Student: What surface does this nanobody cover on its target, a DUF1415 domain-containing protein from Gammaproteobacteria?

Target: MNSDEPFIRATQAWLTSIIIAHNICPFAKREQERGSIRFSVEQQTDIETCLMNLMQECQRLDNDTGIETTLLIYAHAFKSFDDYLDFLAIAEDLLIDQGYEGIYQLASFHPDYYFEGARLDDPENYTNRSPYPMIHLLRETSIDRAVSSYPDVENIPQRNIDLTRTLGLAKLRDLLAACMKP

Starting nanobody: QVQLVESGGGLVQPGGSLRLSCAASGFNIITKSVGWFRQDPGKEREFVAALAGIGGGPAYADSVKGRFTISRDNAKNTLYLQMNNPKPEDTAVYYCARTKSSRIQRGAEDMYYWGQGTQVTVSS

Tutor: It spans several helices, a strand and nearby loops, mixing acidic and hydrophobic side chains. All structures and outcomes here are predicted, not measured. Numbering runs sequentially along each chain. Substitutions are in the binder, and the residues they touch are the target's unless I say otherwise.

Student: In CDR1, T31 touches Q105 and I143, and K32 touches Q105. What about T to N at position 31 with K to Y at position 32?

Tutor: That mutant ranks far better and becomes the baseline. The pose shifts, N31 hydrogen-bonds to E140, D144 and, through its backbone, Q105, and Y32 bonds to E140 and the G102 backbone. This polar network probably helps, though neither substitution can take sole credit.

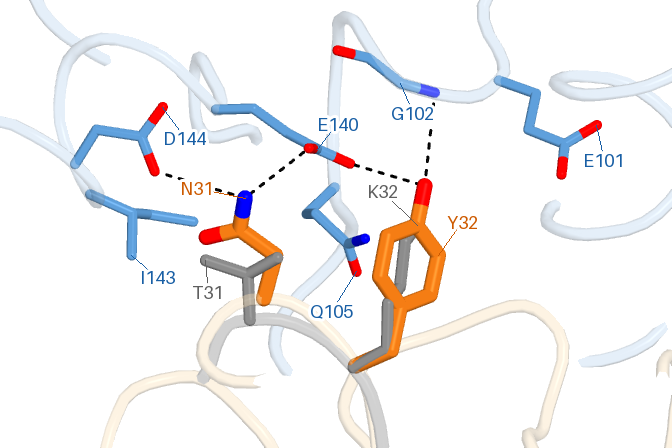
T to N at position 31 and K to Y at position 32 near target Q105, E140 and D144, with old side chains gray, new ones orange and target residues blue. The close-ups each come from a single predicted structure, whose polar contacts are dashed; some don't hold up in repeat predictions, and the text doesn't count them.

Student: Suppose we exchange that ring, Y to K at position 32, and add G to A at position 53, which has no steady contact?

Tutor: It ranks far worse. K32 forms a salt bridge with E140 but loses Q105 and G102, while A53 gains no lasting partner. Charge seems a poor replacement for the ring, although the alanine may share the blame.

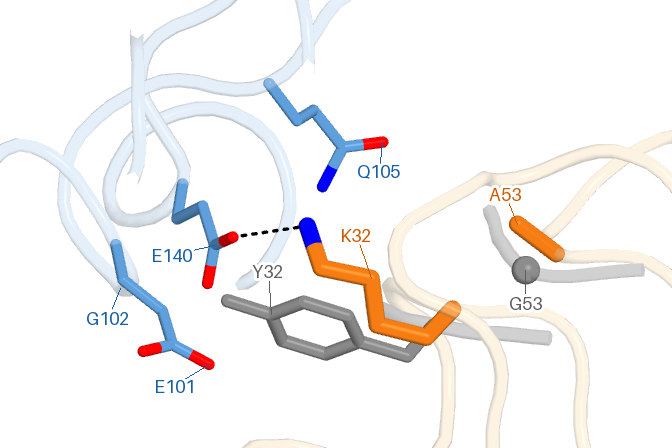
Y to K at position 32, from the mutant also carrying G to A at position 53, near target G102, Q105 and E140.

Student: Binder V34 has no steady contact, and G55 in CDR2 grazes V153 and P157. What of V to A at position 34 with G to L at position 55?

Tutor: The pair is expected to enhance affinity, and both carry forward. In a shifted pose, L55 rests against C25 and its backbone bonds to N160. Added hydrophobic contact may help, but A34, still without a partner, could act indirectly.

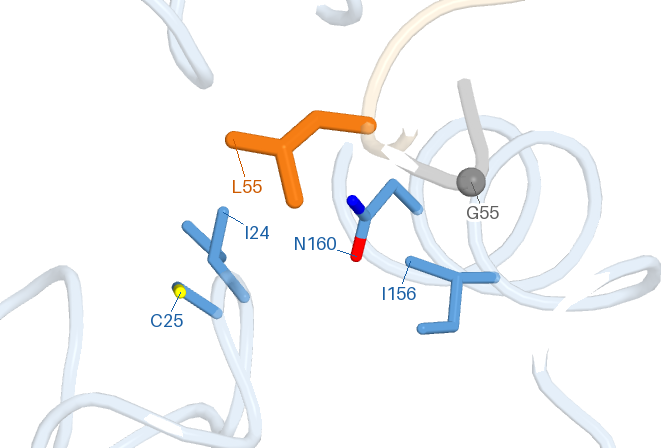
G to L at position 55 near target C25 and N160.

Student: R106 in CDR3 touches F115 and bonds to the E116 backbone. How does R to I at position 106 fare?

Tutor: It ranks about the same, so the baseline stays. Isoleucine lies against E116 without that bond, suggesting the bond is dispensable.

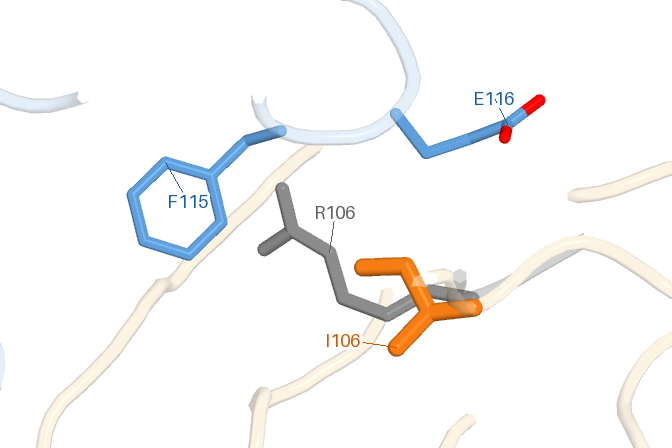
R to I at position 106 near target F115 and E116.

Student: And R to K at position 98 with Y to F at position 112? The arginine brushes E101, and the tyrosine sits on I96.

Tutor: There is little change, and neither is kept. K98 has no steady partner, while F112 still covers I96, so the ring apparently matters more than its hydroxyl.

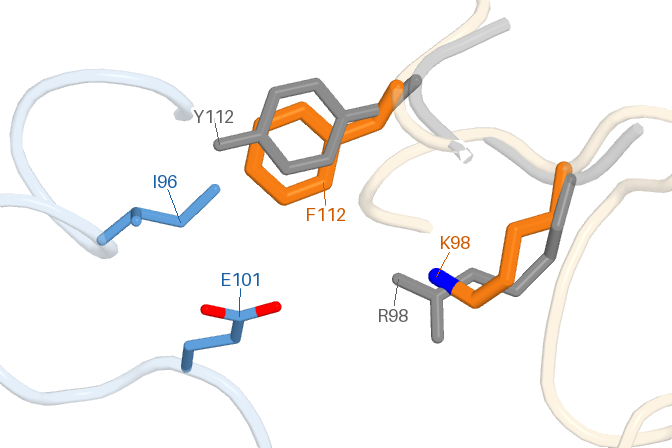
R to K at position 98 and Y to F at position 112 near target I96 and E101.

Student: Binder G56 only skims F115 and P157. What does G to L at position 56 do?

Tutor: It is expected to reduce affinity. Leucine reaches F115, T127 and N128, but binder I30 and N74 lose E154. The bulk may nudge the binder out of place.

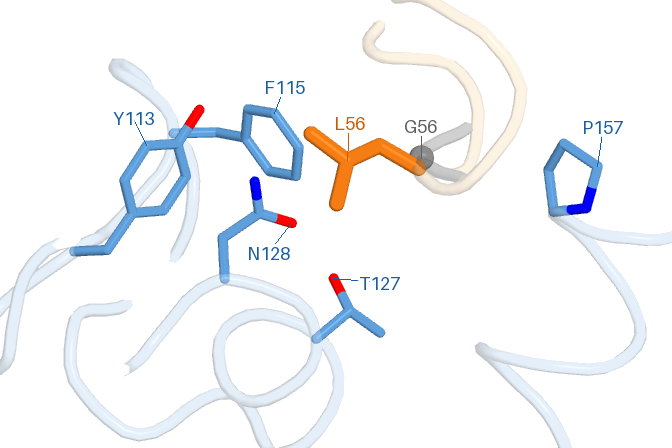
G to L at position 56 near target F115, T127 and N128.

Student: What about R to M at position 106, replacing the arginine beside F115 and E116?

Tutor: The ranking holds steady, and arginine stays. Methionine leans on E116 as isoleucine does, so charge seems optional here.

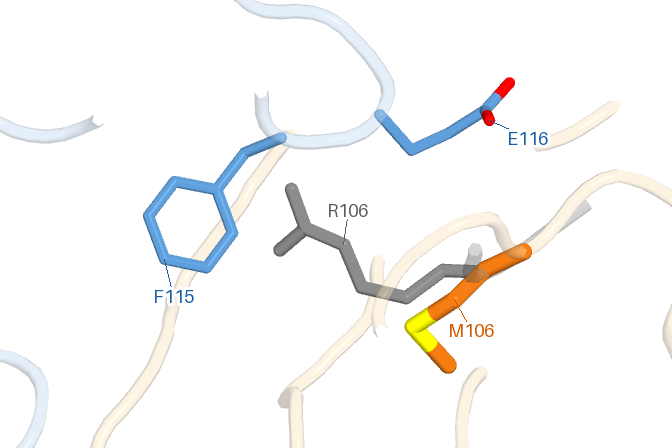
R to M at position 106 near target F115 and E116.

Student: Binder I30 lies against V147, V153 and E154. How about I to Q at position 30?

Tutor: This mutant ranks far worse. Glutamine keeps only V147, probably because a polar amide suits this valine patch poorly.

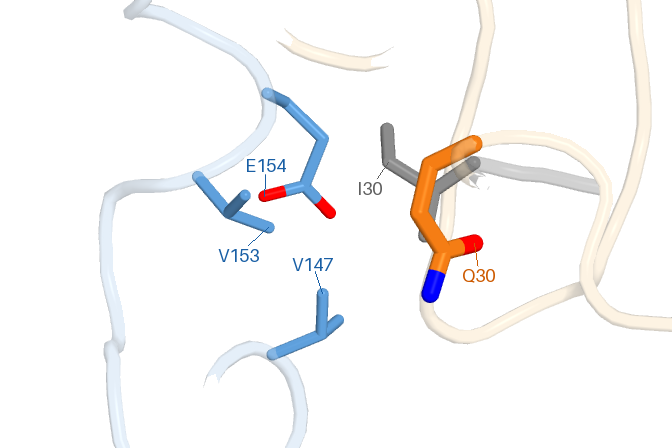
I to Q at position 30 near target V147, V153 and E154.

Student: Binder N28 hydrogen-bonds to D144, and Y112 touches I96. What follows from N to L at position 28 with Y to F at position 112?

Tutor: A large drop in affinity is predicted. L28 touches D144 but cannot donate a side-chain hydrogen bond, while F112 keeps I96. Since the earlier mutant with F112 holds its rank, leucine is the likelier cause.

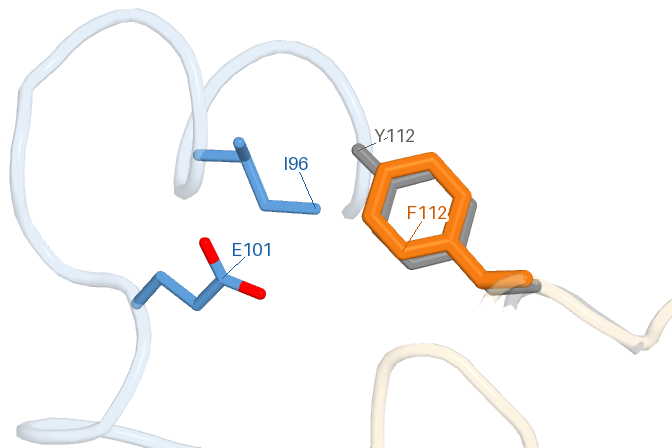
Y to F at position 112 near target I96 and E101.

Student: The binder's Q105 rests on L85. What happens with Q to N at position 105?

Tutor: It ranks better and becomes the baseline. Asparagine keeps L85 and bonds to target Y113 and the Y114 backbone. The shorter chain seems to place its amide where those partners can reach it.

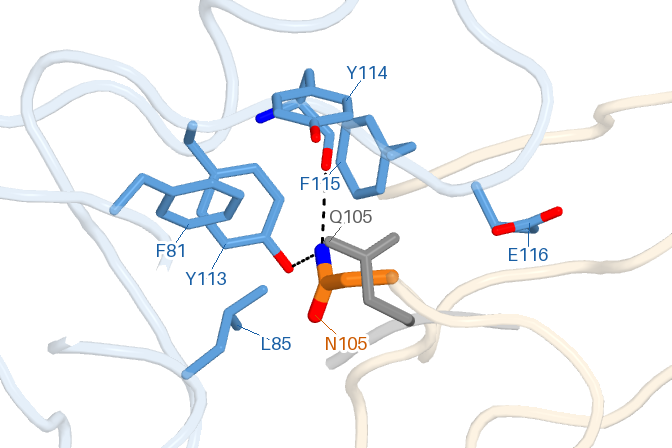
Q to N at position 105 near target L85, Y113 and Y114.

Student: Next door, I104 touches E116, and their backbones hydrogen-bond. What about I to V at position 104?

Tutor: Valine ranks worse. It contacts L88 instead, and binder N105 loses L85 and its hydrogen bonds. Isoleucine's extra carbon may help hold the loop in position.

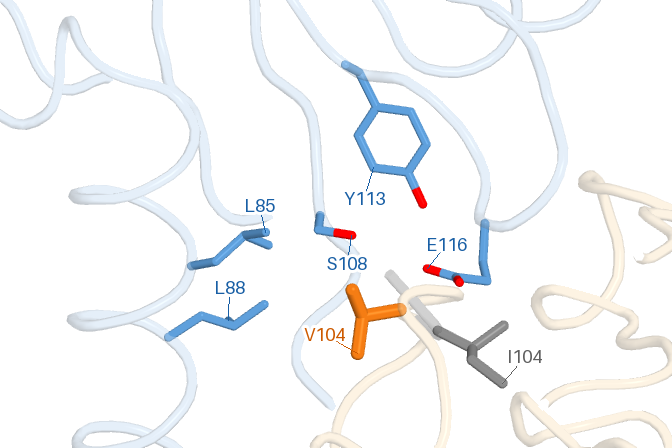
I to V at position 104 near target L88 and E116.

Student: Binder R103 touches L88 and S108 and forms a salt bridge with E92. And R to M at position 103?

Tutor: That is expected to reduce affinity. Methionine meets A107 and the L106 backbone, but the salt bridge goes, and binder I104 and N105 lose hydrogen bonds. The charge plausibly anchors the loop.

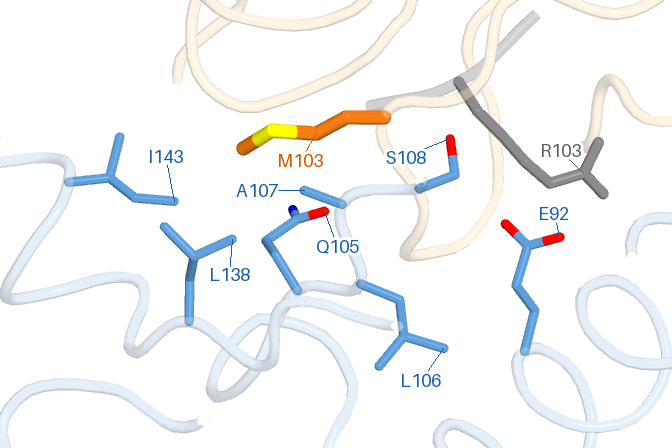
R to M at position 103 near target E92, L106 and A107.

Student: On this baseline, G56 still grazes F115 and P157. How does G to L at position 56 fare here?

Tutor: Now it ranks far worse. Leucine touches target Y113, F115 and N128, while binder I54 loses V147 and binder P58 loses I161. Again, its bulk seems to disturb other contacts.

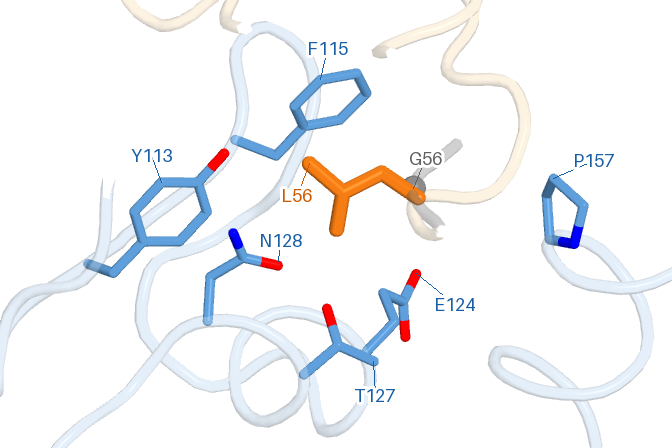
G to L at position 56 near target Y113, F115 and N128.

Student: Binder S101 hydrogen-bonds to E92. What about S to T at position 101?

Tutor: Predicted affinity falls. Threonine trades that bond for a backbone bond with L106, and binder I104 and N105 lose hydrogen bonds. The added methyl may displace the loop.

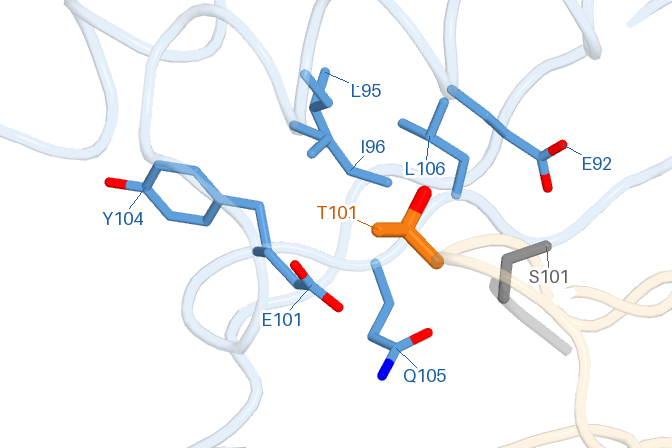
S to T at position 101 near target E92 and L106.

Student: And S to G at position 101, removing that E92 partner, with Y to Q at position 113, where the binder's tyrosine bonds to E101?

Tutor: The mutant ranks about level, so the baseline stands. Glycine brushes target Q105, glutamine has no steady contact, and binder Y112 picks up E101. Threonine's cost therefore looks more like a matter of shape than of the lost E92 bond.

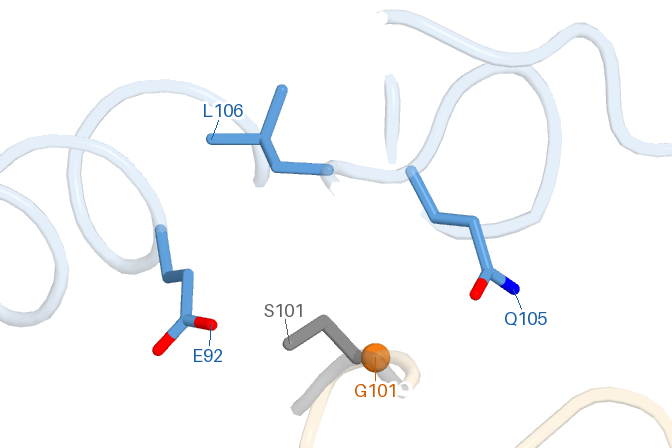
S to G at position 101 near target E92, Q105 and L106.

Student: Binder N105 touches L85 and bonds to target Y113 and Y114. What does N to R at position 105 do?

Tutor: It ranks far worse. Arginine bonds to Y114 and forms a salt bridge with E116, yet the bond to target Y113 disappears, as does binder I104's backbone bond to E116. It is probably too long for the site.

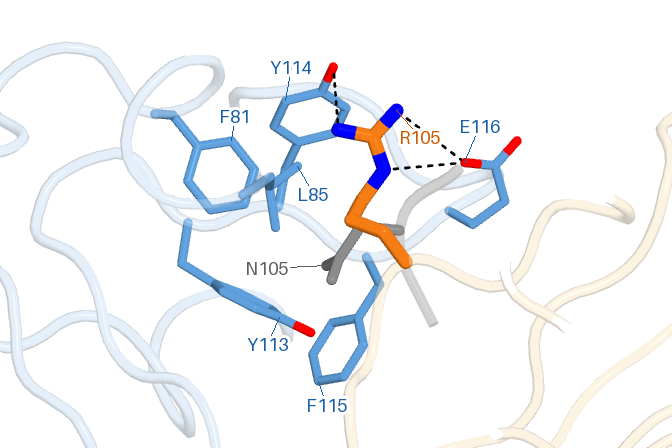
N to R at position 105 near target Y113, Y114 and E116.

Student: Which design comes out best overall?

Tutor: The one carrying N31, Y32, A34, L55 and N105. It ranks far better than the start, with a confidently predicted interface.

Final nanobody: QVQLVESGGGLVQPGGSLRLSCAASGFNIINYSAGWFRQDPGKEREFVAALAGILGGPAYADSVKGRFTISRDNAKNTLYLQMNNPKPEDTAVYYCARTKSSRINRGAEDMYYWGQGTQVTVSS

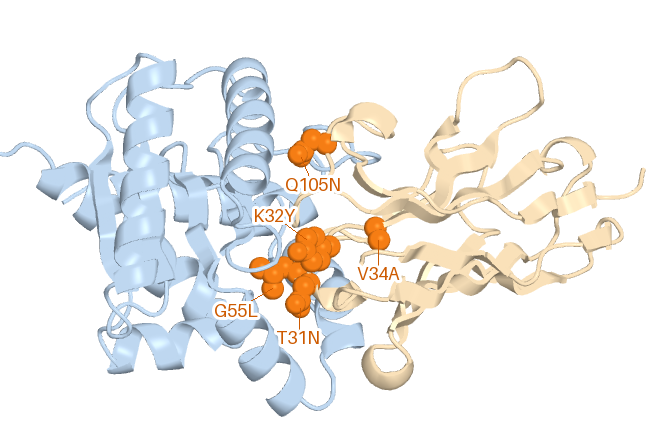
The final complex, with the target pale blue, the binder pale orange and side chains differing from the start as orange spheres.

Student: So what does this target want from a binder?

Tutor: In CDR1, the predictions favor amides at positions 28 and 31 facing D144 and E140, hydrophobic I30 on the valine patch, and Y32 over target Q105. In CDR2, they favor L55 against C25, seen only together with A34, and glycine at 56. In CDR3, they favor a small residue at 101, R103 paired with E92, isoleucine at 104, and a short amide at 105 for target Y113 and Y114. Positions 106 and 112 look more tolerant.

They argue against bulk at 56, branching at 101, a polar residue at 30, losing the charge at 103 and probably leucine at 28. Acidic as this surface is, a new salt bridge can come with a worse ranking when neighboring contacts are lost.